# Reading a minibinder interface on a bacterial BON domain-containing protein

A phenylalanine stands out from one helix of our target, a bacterial BON domain-containing protein, and a 66-residue minibinder is modelled around it.

Target sequence: MSVYEIRVKGHLDPRWSAWFGGLAVTNEANGETFLTGEVVDQAALFGLLSKVYDLQLTLLSVRSVETDSPTERGSKGQTEGVSSHG

Starting binder: SREERIRRYIRILRKVIKEVEEPDLLLEMLMYVESEVRESGDEEIMRMFREVRKIVLRRIAKLLAQ

In silico complex, binder last:
């Protein structure tokens, strides 16, 4: 499982957390809302996105947030060896 | 039903293409839906998915190029 961040336009009542599987609802000053929390698998992720669309919310972004990942996203050990070809 | 769920997943994947910011995540989502589509064996579902797969792969390539 991974932590996800789903951004939508507008603000949501924090009570919507229950509708989104317990994801935390954070309303931002810029008029957007972040839904954040652990998502157990892809089926759960698609379920959350389905709810976003069922409520006719405007989806702005979806991203995975690694909680224990090193800060070096392009760390040497995993430069995908692929780039070494080019 | 399972078929209805898979069709919904395909539609969701199509709608989120521009809003998924990470190529790795988009690929993971694509692979998940593809496996569900293949297990279904349904030609209609496979046709729906083929259209979306093309669009998703193009988006992934664009993200990798930046």
């Amino acid at each position: 499982m991974s932590v996800y961040e789903i951004r939508v336009k507008g603000h949501l009542d924090p009570r919507w957390s229950a509708w989104f599987g317990g994801l935390a609802v954070t309303n931002e000053a810029n008029g957007e809302t972040f839904l954040t929390g652990e998502v157990v698998d892809q089926a759960a992720l698609f379920g959350l996105l389905s709810k976003v669309y069922d409520l006719q919310l405007t989806l702005l972004s979806v991203r995975s947030v690694e909680t224990d990942s090193p800060t070096e996203r392009g760390s040497k050990g995993q430069t995908e060896g692929v780039s070494s070809h080019g | 039903s399972r078929e209805e769920r898979i069709r919904r997943y395909i539609r969701i994947l199509r709608k989120v293409i521009k809003e998924v910011e990470e190529p790795d995540l988009l690929l993971e989502m694509l692979m998940y839906v593809e496996s569900e589509v293949r297990e279904s064996g349904d030609e209609e579902i496979m046709r729906m998915f083929r259209e979306v797969r093309k669009i998703v792969l193009r988006r992934i390539a664009k993200l990798l190029a930046q």

That phenylalanine is target F46. The binder surrounds it with Y9 and I12 from helix 1 and M29, Y32 and V33 from helix 2. Nearby, binder E19, E22 and L25 follow the target from L59 along the strand that runs from L60 to S64.

All structures and outcomes here are computed rather than measured, with each effect read from a comparison of predicted interfaces. Every variant is made from, and judged against, the best design so far, called the parent sequence.

## The helices facing target F46 and Y53

In the V16I + Y32L variant, binding is predicted to be far weaker than in the parent sequence. Binder V16 normally rests against target Y53 and L59, while binder Y32 covers target Q42, A43 and F46. Isoleucine adds bulk at the first site and leucine removes a flat ring at the second. The variant has no reliable placement on the target, so we cannot see which change does the harm.

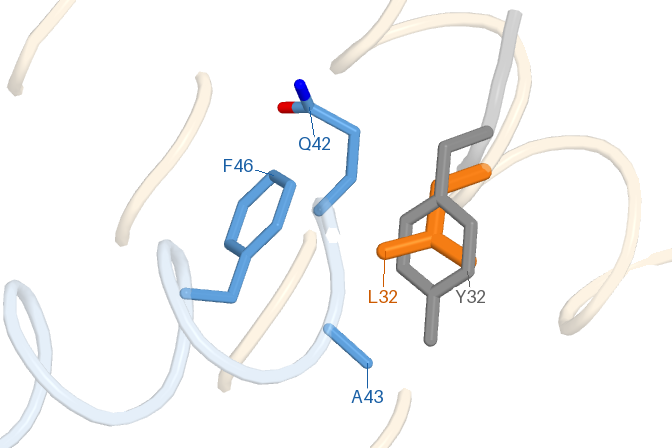
Binder Y32L beside target Q42, A43 and F46, with the old side chain in gray, the new one in orange and target residues in blue. In every panel, a dashed line is a polar contact in that particular model; some don't hold up in repeat predictions, and the text doesn't count them.

For I12F + V20T, the predicted call is far worse. Binder I12 sits among target F46, L49, S50 and Y53, and V20, in the binder's loop, just brushes target V62. A rigid ring may not fit the space that isoleucine fills, and threonine brings a hydroxyl toward a nonpolar neighbour. Both ideas are inferences, since the new complex is too uncertain to inspect.

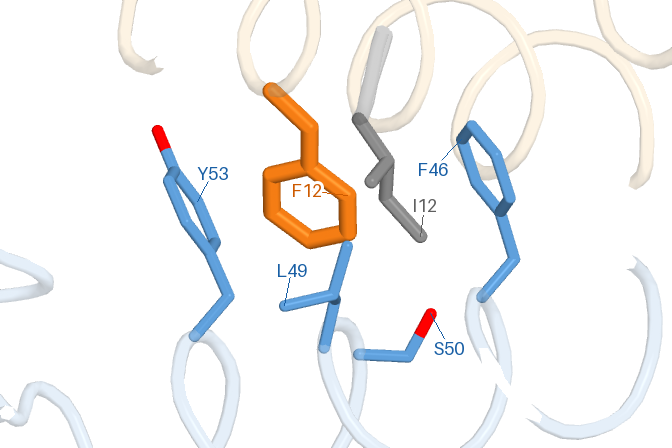
Binder I12F among target F46, L49, S50 and Y53.

Set L13R + E19H against the parent sequence, and predicted binding strongly favors the parent. Binder L13 grazes target F46, so arginine would put a charge at the edge of a hydrophobic patch. Binder E19 lies along target L59, L60 and S61 and makes a backbone-to-backbone hydrogen bond with V62. No dependable pose emerges to show whether histidine can do the same.

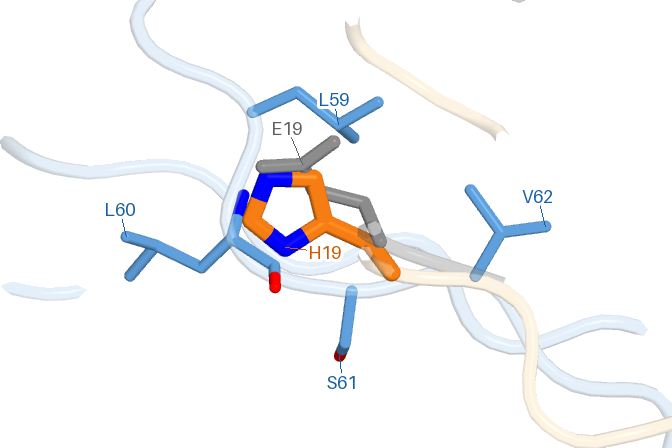
Binder E19H beside target L59, L60, S61 and V62.

In the R8T + I12M variant, the modelled hold on the target is weaker than in the parent sequence. Binder R8 only skims target S50 at this stage, whereas I12 is set into the patch around target F46 and L49. Methionine is hydrophobic but flexible and unbranched, and may fill that space less well. The variant's position is uncertain, and the starting design remains the parent.

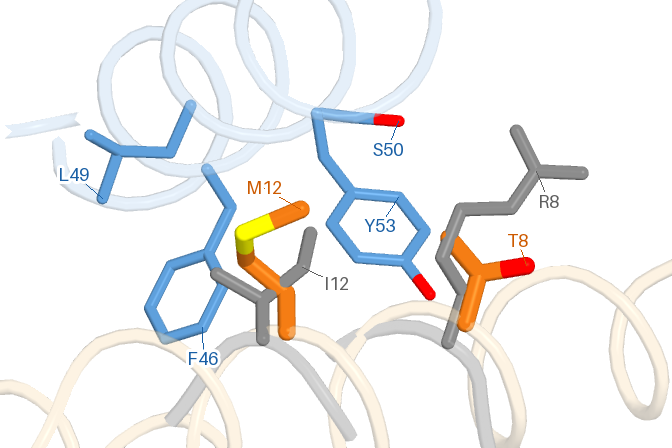
Binder R8T + I12M with target F46, L49, S50 and Y53.

For K15A + Y32F, the predicted call is far better, and both mutations are carried forward. Alanine at binder position 15 gives up the lysine's contact with target Y53. Binder F32 covers target Q42, A43 and F46 just as tyrosine did. Dropping the hydroxyl may spare the cost of burying a polar group, and alanine generally stabilizes helices. No new contact explains the gain, however, and neither mutation can take the credit alone.

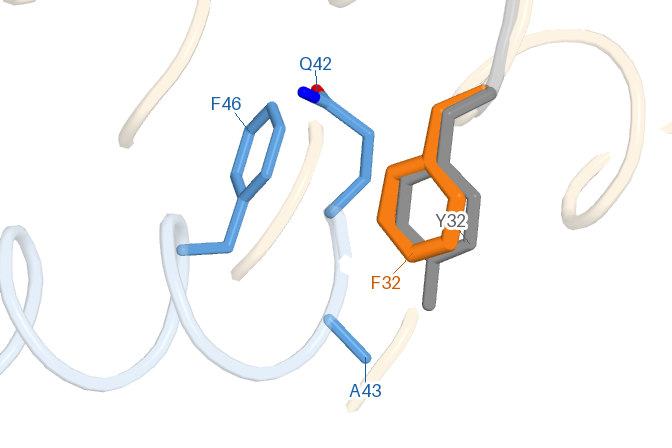
Binder Y32F against target Q42, A43 and F46.

## The target's strand and the ends of its helical patch

Comparing L13I + E19K with the parent sequence, the predicted advantage goes to the parent. Binder I13 now presses on target F46, which leucine only grazed. Binder K19 keeps the contacts with target L59 and L60 and the backbone hydrogen bond to V62. The contacts therefore do not explain the loss. Charge reversal is one possible cause, and isoleucine's weaker preference for helices is another.

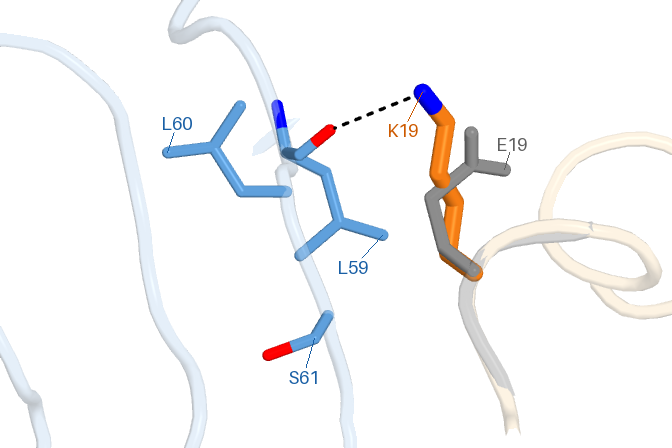
Binder E19K near target L59, L60 and S61, with the old binder laid onto the new pose.

With E22H + F32L, binding is expected to be far weaker than in the parent sequence. From the binder's loop, E22 leans on target R63 and hydrogen-bonds to the backbone of S64, a reach that histidine may not match. Leucine again takes away the binder ring that covers target Q42, A43 and F46. Both L32 variants lack a trustworthy pose, which suggests that the ring matters, though each carries a second mutation.

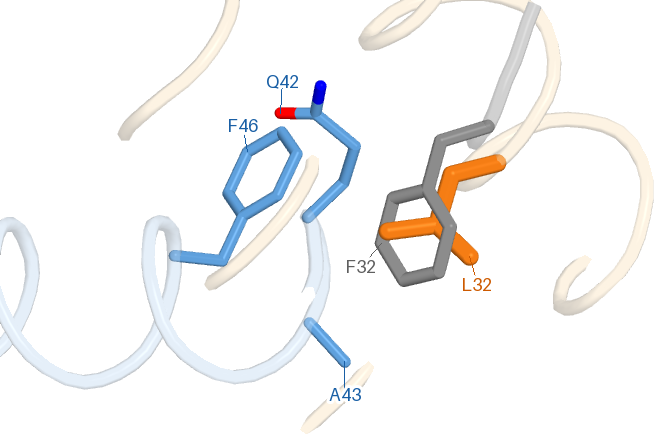
Binder F32L beside target Q42, A43 and F46.

For E28Y + F32N, the computed verdict is far worse. On binder helix 2, E28 and F32 both touch target Q42. Tyrosine adds bulk there, while asparagine leaves a small polar amide to cover target A43 and F46. Lost hydrophobic cover is a plausible cause, but the variant cannot be placed well enough to check.

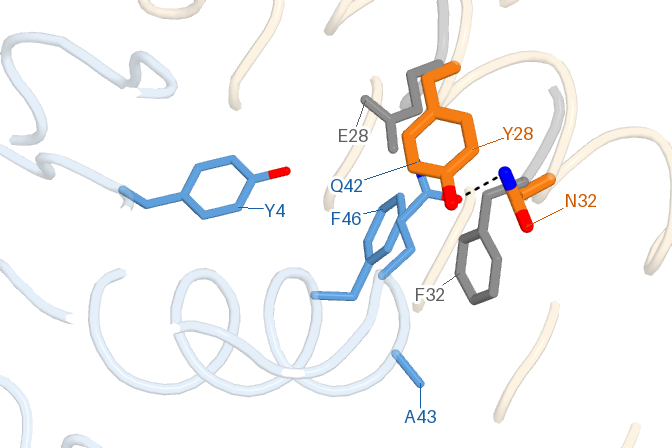
Binder E28Y + F32N with target Y4, Q42, A43 and F46.

Between R8K + E28D and the parent sequence, predicted binding heavily favors the parent. In this parent, binder R8 hydrogen-bonds to target S50 and forms a salt bridge with D54, and lysine preserves both. Binder D28, one carbon shorter than glutamate, nearly loses touch with target Q42, and aspartate is also a poorer helix former. Notice that conserving both charges does not make a pair of mutations harmless.

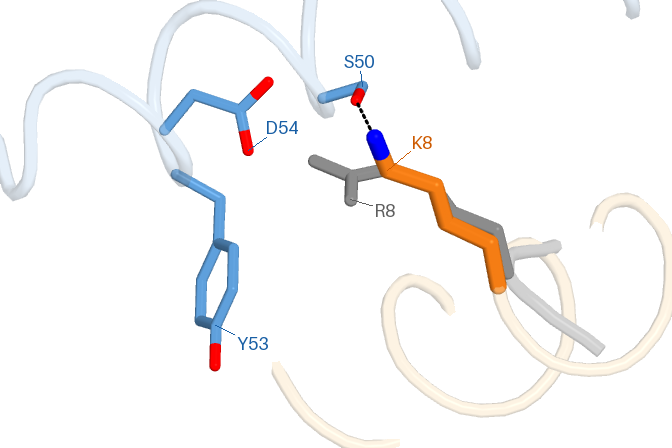
Binder R8K near target S50, Y53 and D54.

In the E22Q + D24E variant, binding is predicted to be stronger, and this becomes the parent sequence. Binder Q22 retains the contact with target R63 and the hydrogen bond to the S64 backbone. Binder position 24 has no lasting contact with the target before or after. Glutamine offers glutamate's reach without its charge, and E24 may steady the start of helix 2, but the unchanged contacts cannot tell us which helps.

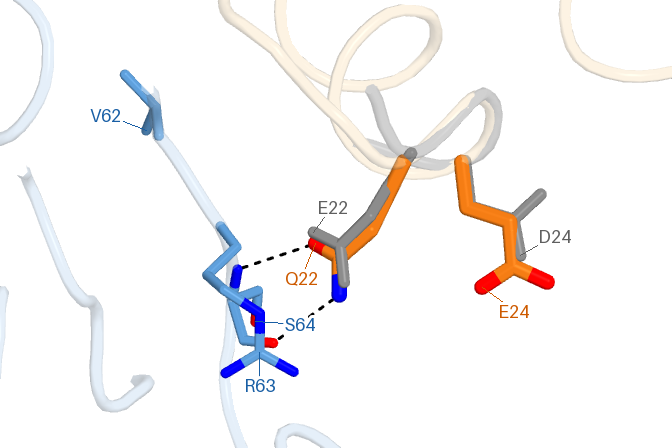
Binder E22Q + D24E with target V62, R63 and S64.

Weigh E19I + E28L against the parent sequence, and the parent wins on predicted binding. Binder I19 lies against target L59, L60 and S61, but the backbone hydrogen bond to V62 is gone. Binder L28 scarcely reaches target Q42. Elsewhere, binder L13 leaves target F46 and binder V16 leaves target L59. The added hydrophobic surface apparently fails to pay for a shift in how helix 1 sits.

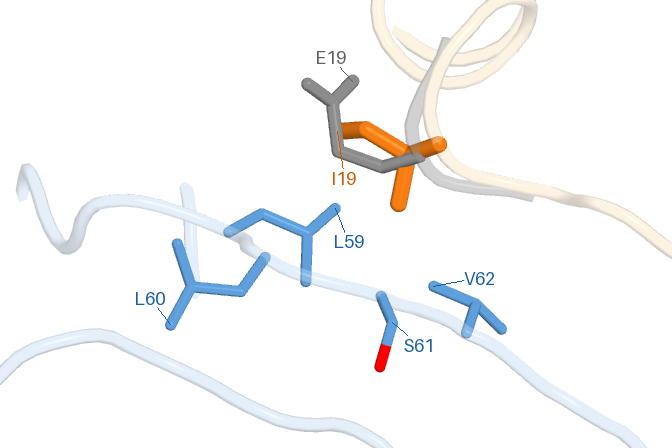
Binder E19I along target L59, L60, S61 and V62.

## The surface around target L45 and F46

In the M29T + F32K variant, the predicted grip on the target is far weaker than in the parent sequence. Binder M29 reaches target L45 and F46, next to the surface covered by binder F32. Threonine shortens that reach, and lysine replaces a ring with a charged chain. No credible pose results, as we might expect when a nonpolar patch loses neighbouring partners together.

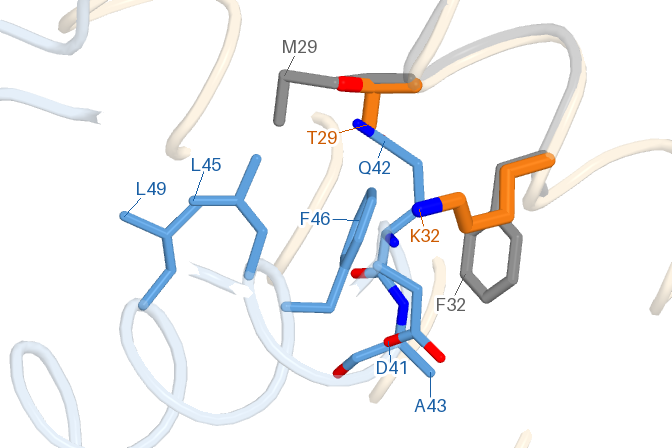
Binder M29T + F32K near target Q42, A43, L45 and F46, with the variant laid onto the earlier design's pose.

For Y9W + V20W, the predicted call is far worse. Binder W9 keeps the contact with target F46 and adds A43. Binder W20 meets target L45, L49 and V62, where valine only brushed V62. Meanwhile, target Q42 trades binder E28 for M29. The large rings may crowd the interface or strain the binder's loop. Added contact is evidently no guarantee of a better prediction.

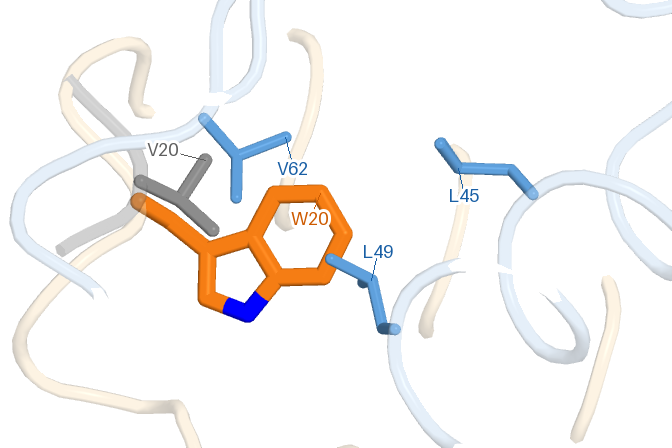
Binder V20W among target L45, L49 and V62.

With R8Q + M29L set against the parent sequence, the parent has a large advantage in modelled binding. Binder Q8 hydrogen-bonds to target S50, which R8 only skims in this parent's model. Binder L29 keeps target F46 but loses L45. Binder E19 gains target S61, while binder L13 and E28 lose target F46 and Q42, respectively. Methionine's long, unbranched chain may reach where leucine cannot, although the loss of arginine could also contribute.

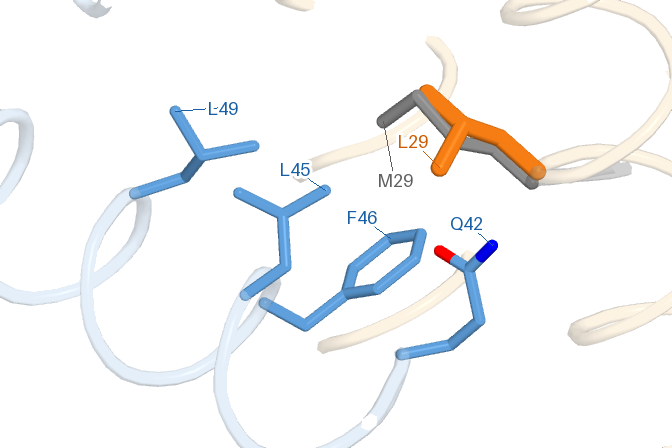
Binder M29L with target Q42, L45, F46 and L49.

## Helix 1 and the loop along the target's strand

In the E19K + Q22S variant, binding is computed to be weaker than in the parent sequence. Binder K19 keeps glutamate's contacts and adds a hydrogen bond to the backbone of target L59. Binder S22, however, no longer holds target R63 or S64, and binder L13 slips off target F46. Serine is probably too short to span the gap to the strand.

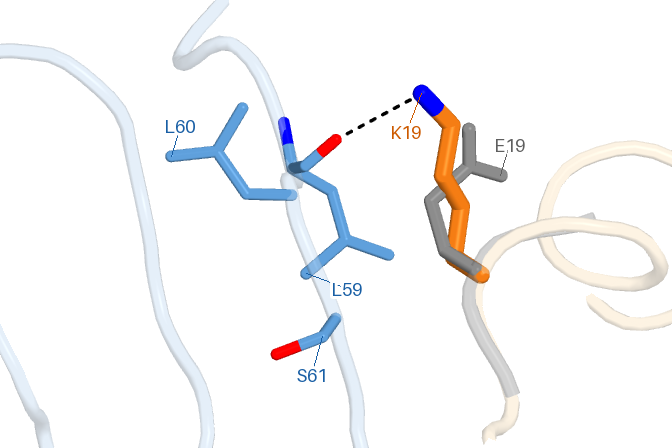
Binder E19K beside target L59, L60 and S61.

For R8Y + Q22T, the modelled verdict is far worse. Binder Y8 settles against target S50 and hydrogen-bonds to D54, and binder E21 picks up target R63. Yet binder T22, like serine, gives up glutamine's contacts with target R63 and S64. This again suggests that length matters at position 22, though tyrosine may carry a cost of its own.

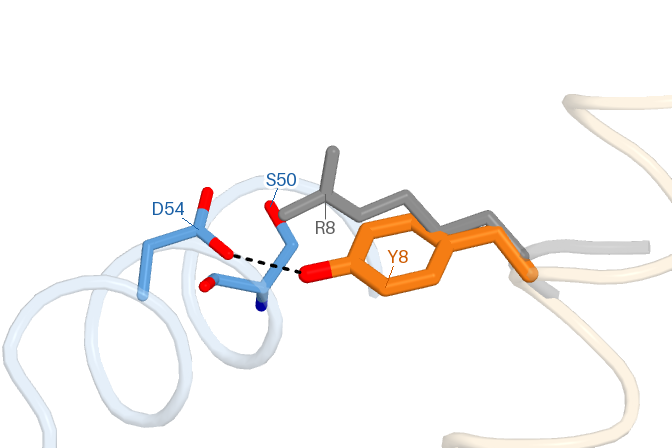
Binder R8Y beside target S50 and D54.

Compare E19F + I45L with the parent sequence, and predicted binding favors the variant, so both mutations are kept. Binder F19 rests on target L59 and L60 and preserves the backbone hydrogen bond to V62, which the I19 variant lost. A nonpolar ring plausibly suits those leucines better than a carboxylate does. Binder position 45, in helix 3, makes no persistent target contact with either side chain, but leucine could help through the binder's own fold, so the credit stays with the pair.

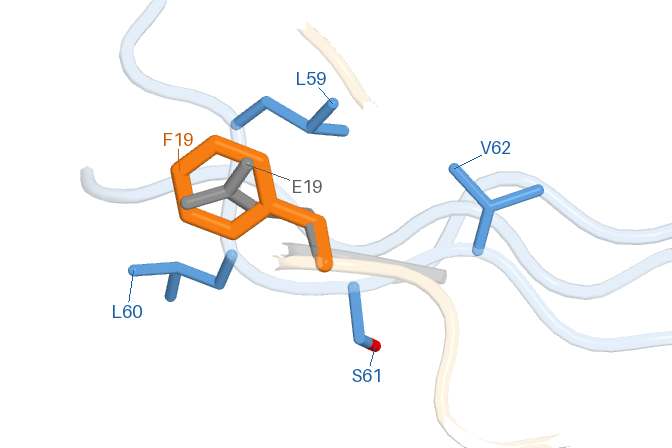
Binder E19F along target L59, L60, S61 and V62.

## The whole interface

The best design overall carries K15A + E19F + E22Q + D24E + Y32F + I45L. It is predicted to bind far better than the starting design, and its interface is modelled with confidence.

Final binder: SREERIRRYIRILRAVIKFVEQPELLLEMLMFVESEVRESGDEELMRMFREVRKIVLRRIAKLLAQ

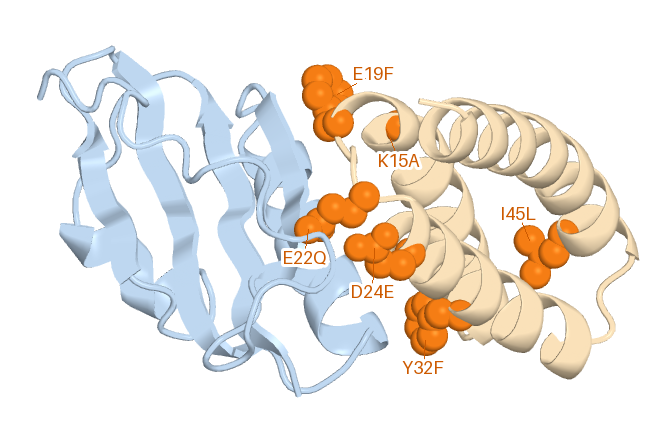
The final complex, with the target in pale blue, the binder in pale orange and side chains that differ from the start as orange spheres.

Because the mutations come in pairs, our preferences for single positions are inferences. The predictions favor a close-fitting hydrophobic collar around target F46, built from binder Y9, I12, L13, M29, F32 and V33. Within it, they favor phenylalanine at 32, compact isoleucine at 12, and methionine at 29 to reach target L45. Beside the collar in the final model, binder A15 meets target Y53, and binder R8 engages target S50 and D54. That arginine's contacts vary between models, but every variant replacing it fares worse.

Along the target's strand, the predictions favor nonpolar cover combined with hydrogen bonds to the backbone. Binder V16 and F19 cover target L59, with position 19 also bonded to the backbone of target V62, and binder L25 lies on target Y4, V62 and R63. Binder position 22 does best with a polar side chain as long as glutamine, able to reach the backbone of target S64.

The predictions argue against adding charged or small polar residues to the collar, removing the ring at binder position 32, shortening the side chains at 22 or 28, and placing tryptophans together at 9 and 20. They favor changes that preserve the fit around target F46 and the hydrogen bonds to the strand over changes that simply add contact.